Mutations in a nanobody against an archaeal gamma carbonic anhydrase family protein

The target was a gamma carbonic anhydrase family protein from Archaea.

Target sequence: MPVYSFRGKTPQLDPSVFVAPNATIIGNVKVARDASIWFGAVIRGDLELIEIGERTNIQDNVTIHADPGNPCRIGDDVVVGHNSVLHGCTIGSNTVIGMGSVILNGALMGSGSIVGAGSVITEGIEFPPNSLIVGVPAQLKKTFPPETVEAVKAGVETYKKLAQEYLKLLSGKQL

Starting nanobody, numbered sequentially: QVQLQESGGGLVQAGGSLRLSCAASGNISNIKMQGWYRQAPGKEREFVAAITSRDNTYYADSVKGRFTISRDNAKNTVYLQMNSLKPEDTAVYYCASNADIYWGQGTQVTVSS

None of these nanobodies was made or assayed, and all structures and binding effects are predictions.

The first variant, M33Q, left computed binding about level. In the binder's CDR1, Met33 lay against target Leu108, Phe127 and Pro128. Glutamine kept the Leu108 contact and formed hydrogen bonds with Glu126 and the Phe127 backbone, which may have offset the lost packing. The starting design remained the template.

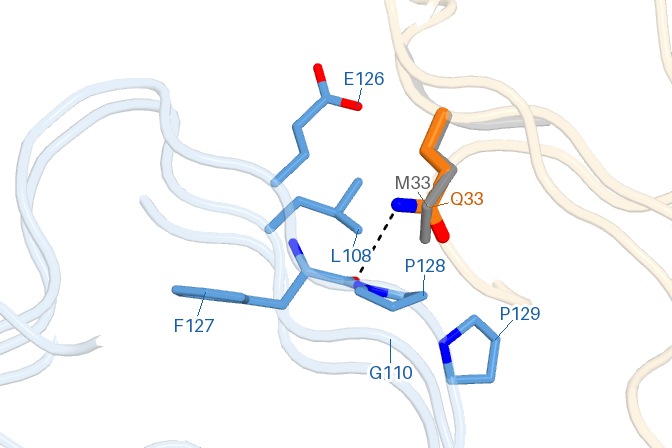
M33Q near target Leu108, Phe127 and Pro128, with the old side chain gray, the new one orange and target residues blue. Here and below, any dashes link polar atoms that lie close in one sampled model; the discussion ignores those that don't recur across predictions.

M33W ranked far worse. The variant could not be placed reliably on the target, so its contacts were unknown. The rigid indole may have been too large for the space that flexible methionine occupied.

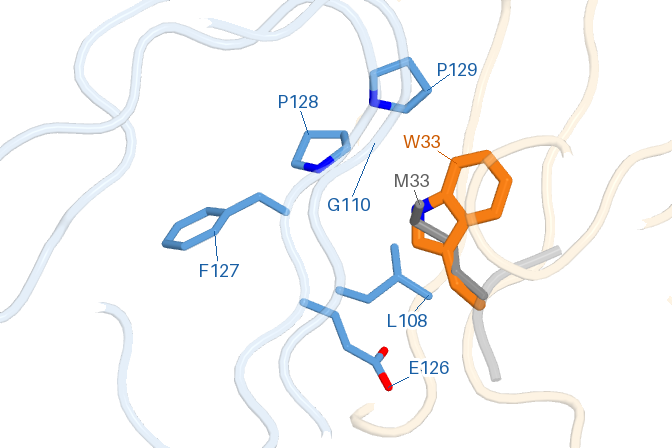
M33W beside target Leu108, Phe127 and Pro128.

K32R/R54K ranked about the same as the template and was not kept. Binder Lys32 had touched target Leu108 and hydrogen-bonded to the Gly106 backbone. Arginine did both, and added a bond to the Gly124 backbone and a salt bridge with Glu126. Neither residue at CDR2 position 54 held a stable contact. The richer polar network brought no evident net gain.

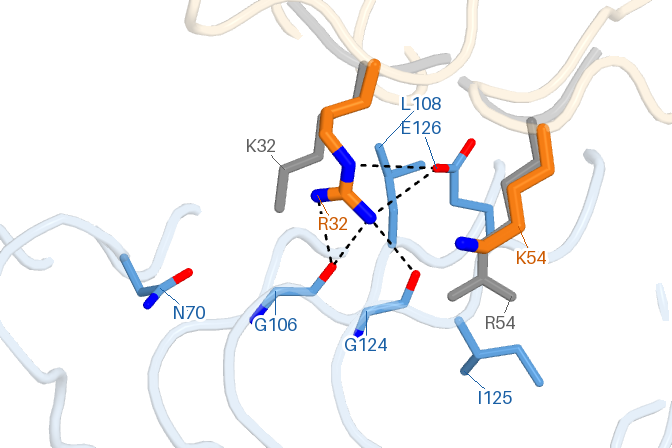
K32R/R54K with target Gly106, Gly124 and Glu126.

With K32R/N56D/I101R, computed binding went up, and this variant became the template. Binder Arg32 again reached target Gly124 and Glu126, while position 56 made no lasting contact. In CDR3, Ile101 had only grazed the target, whereas Arg101 paired with Glu51 and lay against Arg73 despite their shared charge. That made position 101 a plausible source of the gain, though it was not tested alone.

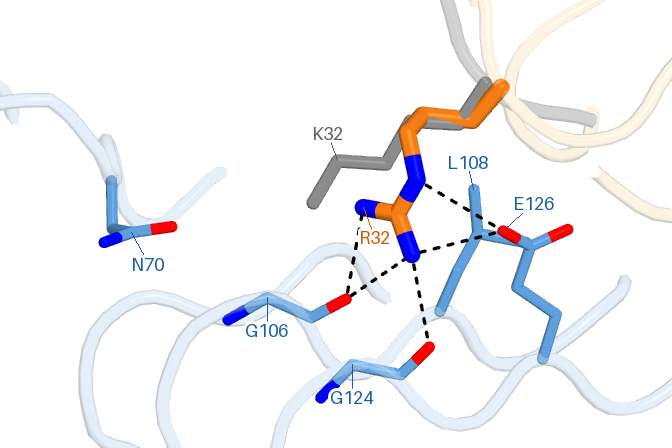
K32R among target Gly106, Leu108, Gly124 and Glu126.

R32D/A99Q was computed to be strongly unfavorable. Both new residues touched target Leu108, but Asp32 lost arginine's hydrogen bonds and salt bridge, and may have been repelled by Glu126. The nanobody also shifted, and its Asp100 lost its bonds to target Ser93. Replacing small Ala99 with glutamine could have contributed to that displacement.

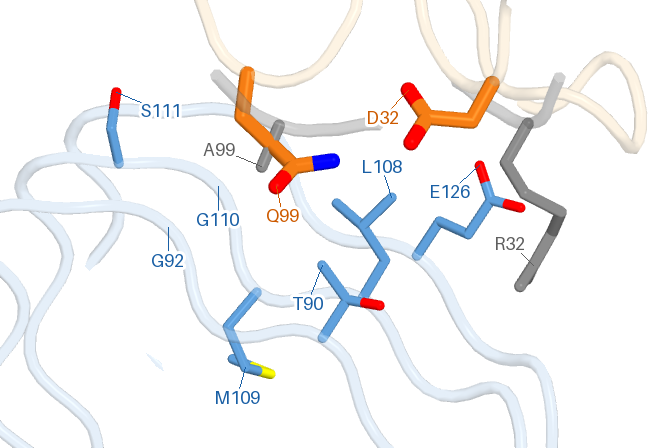
R32D/A99Q near target Leu108, Gly110 and Glu126.

M33S sent computed binding sharply down. Serine touched only target Glu126, giving up methionine's packing against Leu108, Phe127 and Pro128 and its main-chain hydrogen bond. This single mutation suggested that position 33 needed enough length to cover the hydrophobic patch.

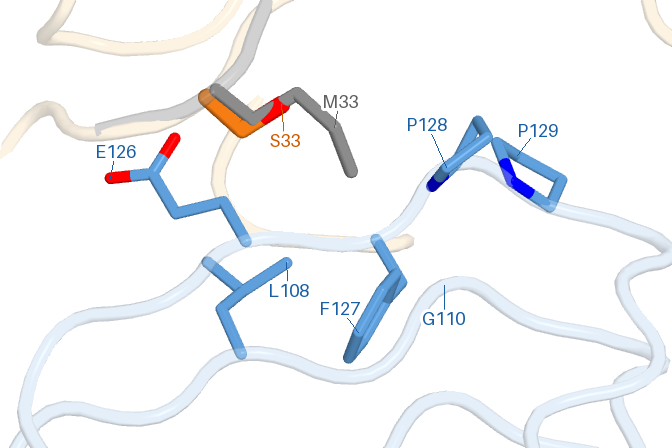
M33S with target Leu108, Glu126, Phe127 and Pro128.

R54K/D56S/R101I ranked worse. Binder positions 54 and 56 still had no stable partners. Ile101 rested on target Arg73 and Thr90 but could not pair with Glu51, and binder Glu46 lost contact with target Pro146. The result fitted a preference for arginine over isoleucine at 101, without isolating it.

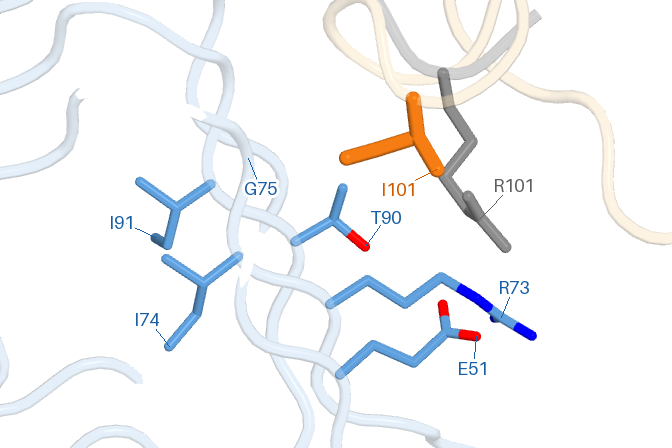
R101I near target Glu51, Arg73 and Thr90.

For R32H/T52K/R101Q, computed binding fell steeply, and no dependable binding geometry emerged. The mutations removed the arginines that paired with target Glu126 and Glu51, as well as binder Thr52, which lay against Glu126. Lysine at 52 might have complemented that glutamate, but it did not rescue the combination.

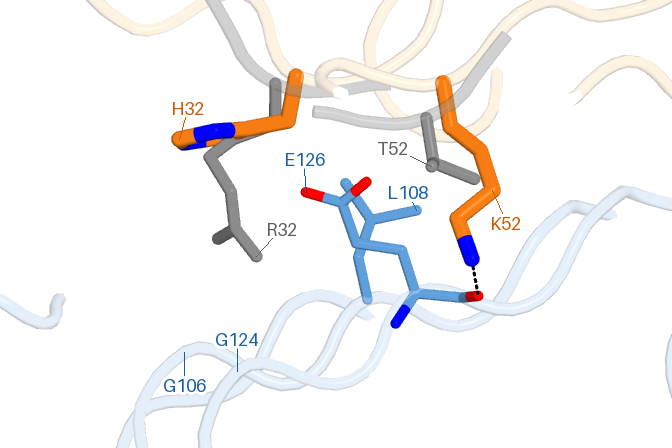
R32H/T52K beside target Gly106, Gly124 and Glu126.

R32K/M33S/R101T ranked far below the template. Binder Lys32 kept only the bond to the target's Gly106 backbone, and Ser33 scarcely reached the surface. Thr101 touched target Arg73 without the Glu51 salt bridge. Since M33S had been very damaging alone, it could account for much of this loss.

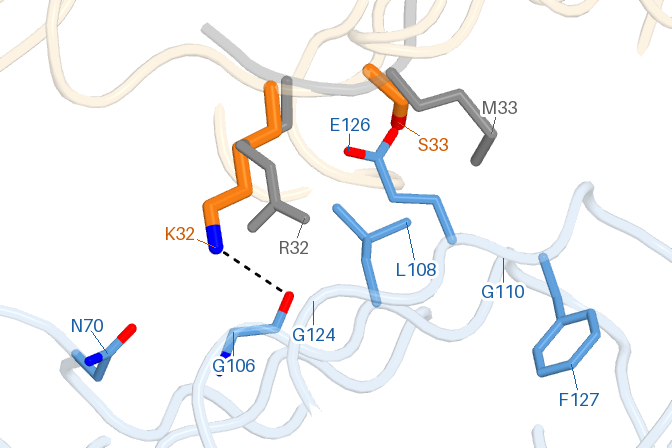
R32K/M33S with target Gly106, Leu108 and Glu126.

N98E/D100Y was computed to be unfavorable. Binder Asn98 had touched target Leu108, whereas Glu98 found no regular partner. Tyr100 leaned on target Pro129 but surrendered aspartate's hydrogen bonds to the backbone and side chain of Ser93. The new ring contact apparently did not repay these losses.

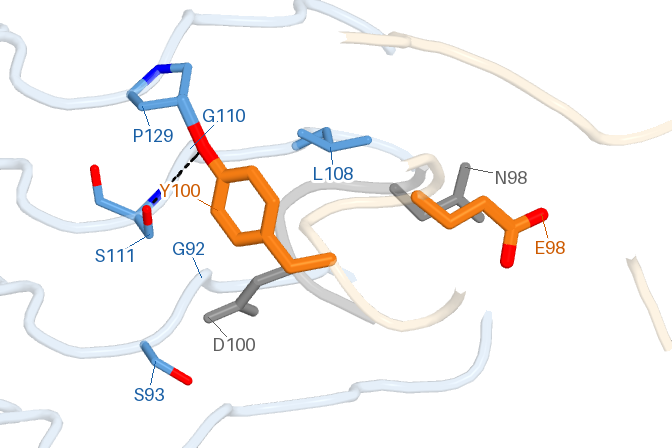
N98E/D100Y near target Ser93, Leu108 and Pro129.

Computed binding dropped a long way with T52M/Y58L/D100Q. Binder Met52 added a contact with target Pro128, and Leu58 kept Pro128 while exchanging Leu140 for Thr143. Gln100 bonded to target Ser111 instead of Ser93. Contacts remained plentiful, so the cost may have lain in losing the particular fit of the short aspartate or the tyrosine ring.

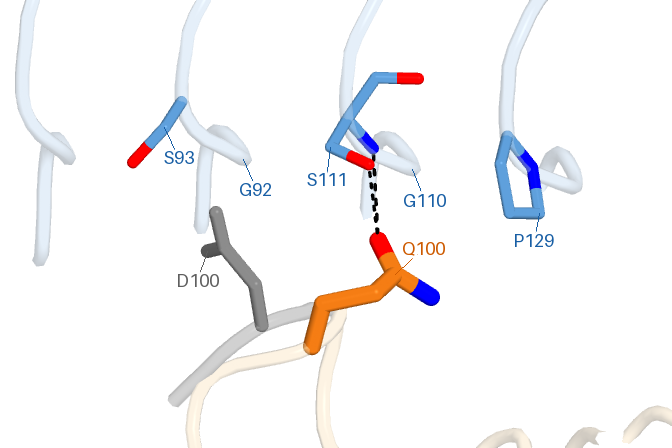
D100Q with target Ser93, Ser111 and Pro129.

S53N/N98Q/R101K ranked much worse and gave no trustworthy model of the complex. In the template, Ser53 had bonded to target Glu126, Asn98 had touched Leu108, and Arg101 had paired with Glu51. Each substitution was chemically mild, and the contacts could not show which mattered.

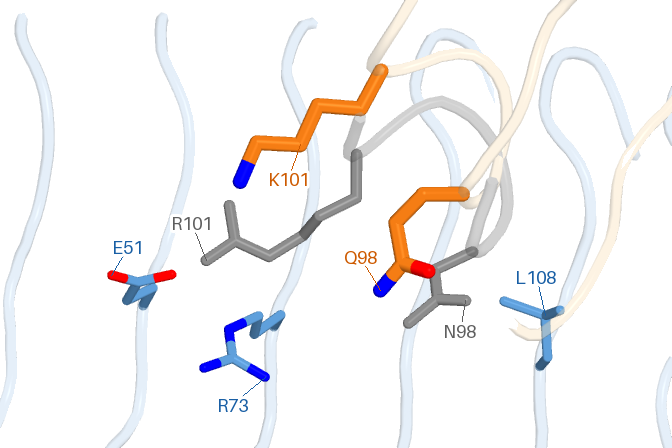
N98Q/R101K near target Glu51, Arg73 and Leu108.

N30I raised computed binding and joined the template. Neither asparagine nor isoleucine at this CDR1 position engaged the target consistently, and binder Glu46 lost its contact with target Pro146. The contacts did not explain the gain, though an effect on loop shape was possible.

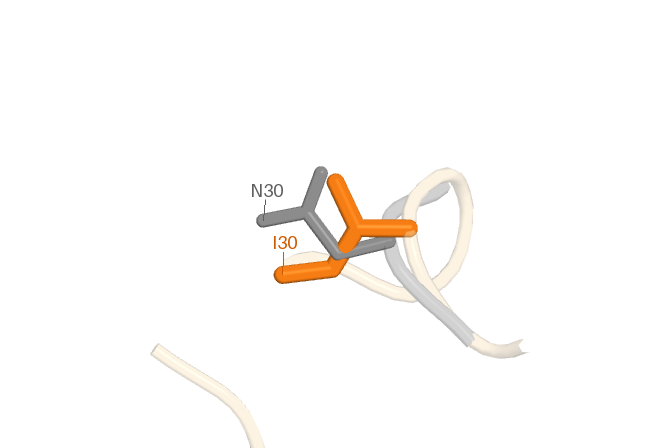
N30I, with no target residue close enough to draw.

T52R/S53D/R101P was computed to be highly unfavorable, and its placement on the target was uncertain. Binder Thr52 and Ser53 had both met target Glu126, which an aspartate at 53 might repel. Proline removed the long side chain resting on target Arg73 and could also have distorted CDR3.

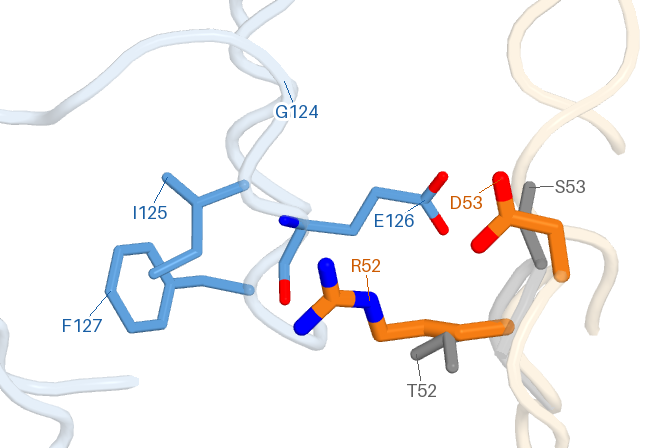
T52R/S53D laid onto the earlier design's pose, near target Gly124, Glu126 and Phe127.

With R32H/D100T/R101H, computed binding went far down, again without a reliable structure. Histidine is shorter than arginine and mostly neutral, so His32 was unlikely to preserve the salt bridge to target Glu126. The other mutations put the contacts with target Ser93 and Arg73 at risk, and the effects could not be separated.

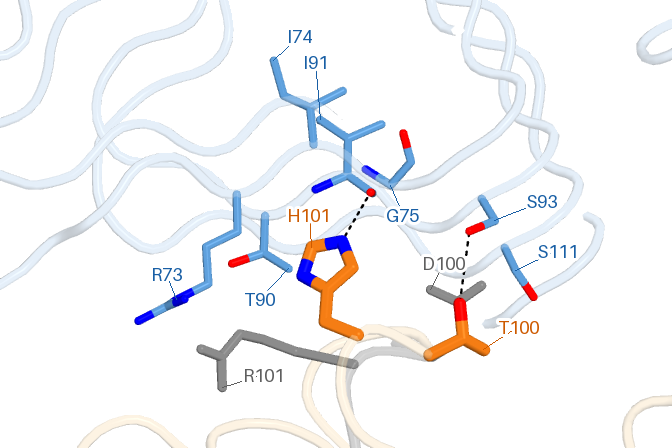
D100T/R101H beside target Arg73, Thr90 and Ser93.

R32P/A50Y/N98L ranked far worse. Binder Tyr50 reached target Pro128 and Pro129, where alanine had made little contact, and Leu98 met Arg73. However, Pro32 retained only the contact with target Leu108, and neighboring Met33 lost its hold on Glu126 and Pro128. Proline may have bent CDR1, or the tyrosine may have crowded the methionine.

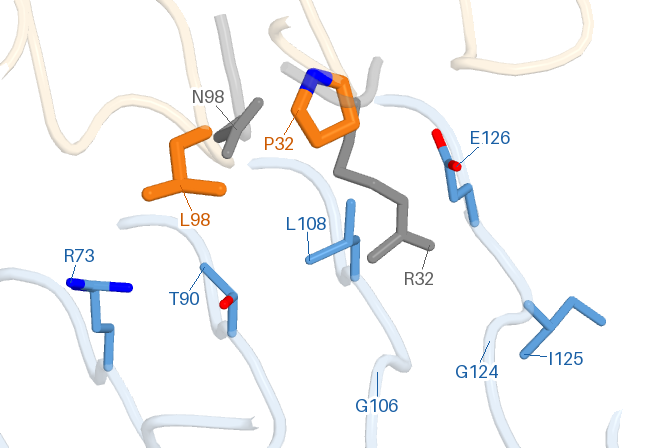
R32P/N98L with target Arg73, Leu108 and Glu126.

S53A/R101F was computed to be favorable and was carried forward. Binder Ala53 lost serine's side-chain bond to target Glu126 but kept the main-chain one. In the template, Arg101 no longer paired with target Glu51 and still sat beside positive Arg73. Phe101 removed that like-charge pairing and spread across Arg73, Ile74, Gly75 and Thr90, while binder Tyr102 gained a hydrogen bond to Arg73. These gains plausibly outweighed the bonds lost from binder Arg32 to target Gly124 and from binder Tyr37 to target Ser111, although neither mutation was tried alone.

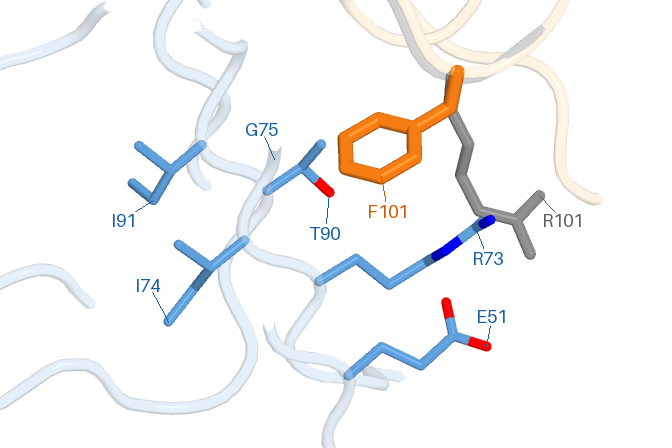
R101F against target Arg73, Ile74, Gly75 and Thr90.

The best design overall carried N30I/K32R/S53A/N56D/I101F. It ranked far better than the start in computed binding, and its interface was predicted with confidence.

Final sequence: QVQLQESGGGLVQAGGSLRLSCAASGNISIIRMQGWYRQAPGKEREFVAAITARDDTYYADSVKGRFTISRDNAKNTVYLQMNSLKPEDTAVYYCASNADFYWGQGTQVTVSS

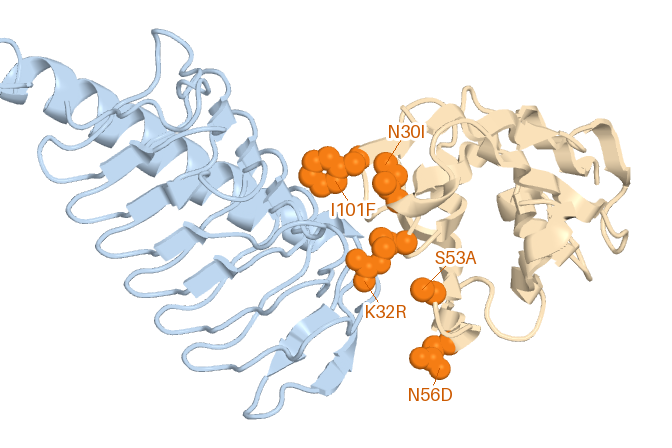
The final complex, with the target pale blue, the binder pale orange and side chains that differ from the start as orange spheres.

The predictions favored a binder that covered target Leu108, Phe127, Pro128 and Pro129, using Met33 together with aromatic Tyr37, Phe47 and Tyr58. Position 33 gave the clearest lesson: a flexible, medium-length side chain such as methionine or glutamine suited it, while serine and tryptophan were costly. With less certainty, because the mutations came in groups, the predictions favored Asp100 for bonding to target Ser93 and an uncharged phenylalanine ring at 101 beside target Arg73. Arginine or lysine served at binder position 32, as did small residues at 52 and 53 next to target Glu126. Binder Ile30 helped without a steady contact. The combinations to avoid were those that replaced Asp100, enlarged Thr52 or Ser53, or put aspartate, histidine or proline at 32.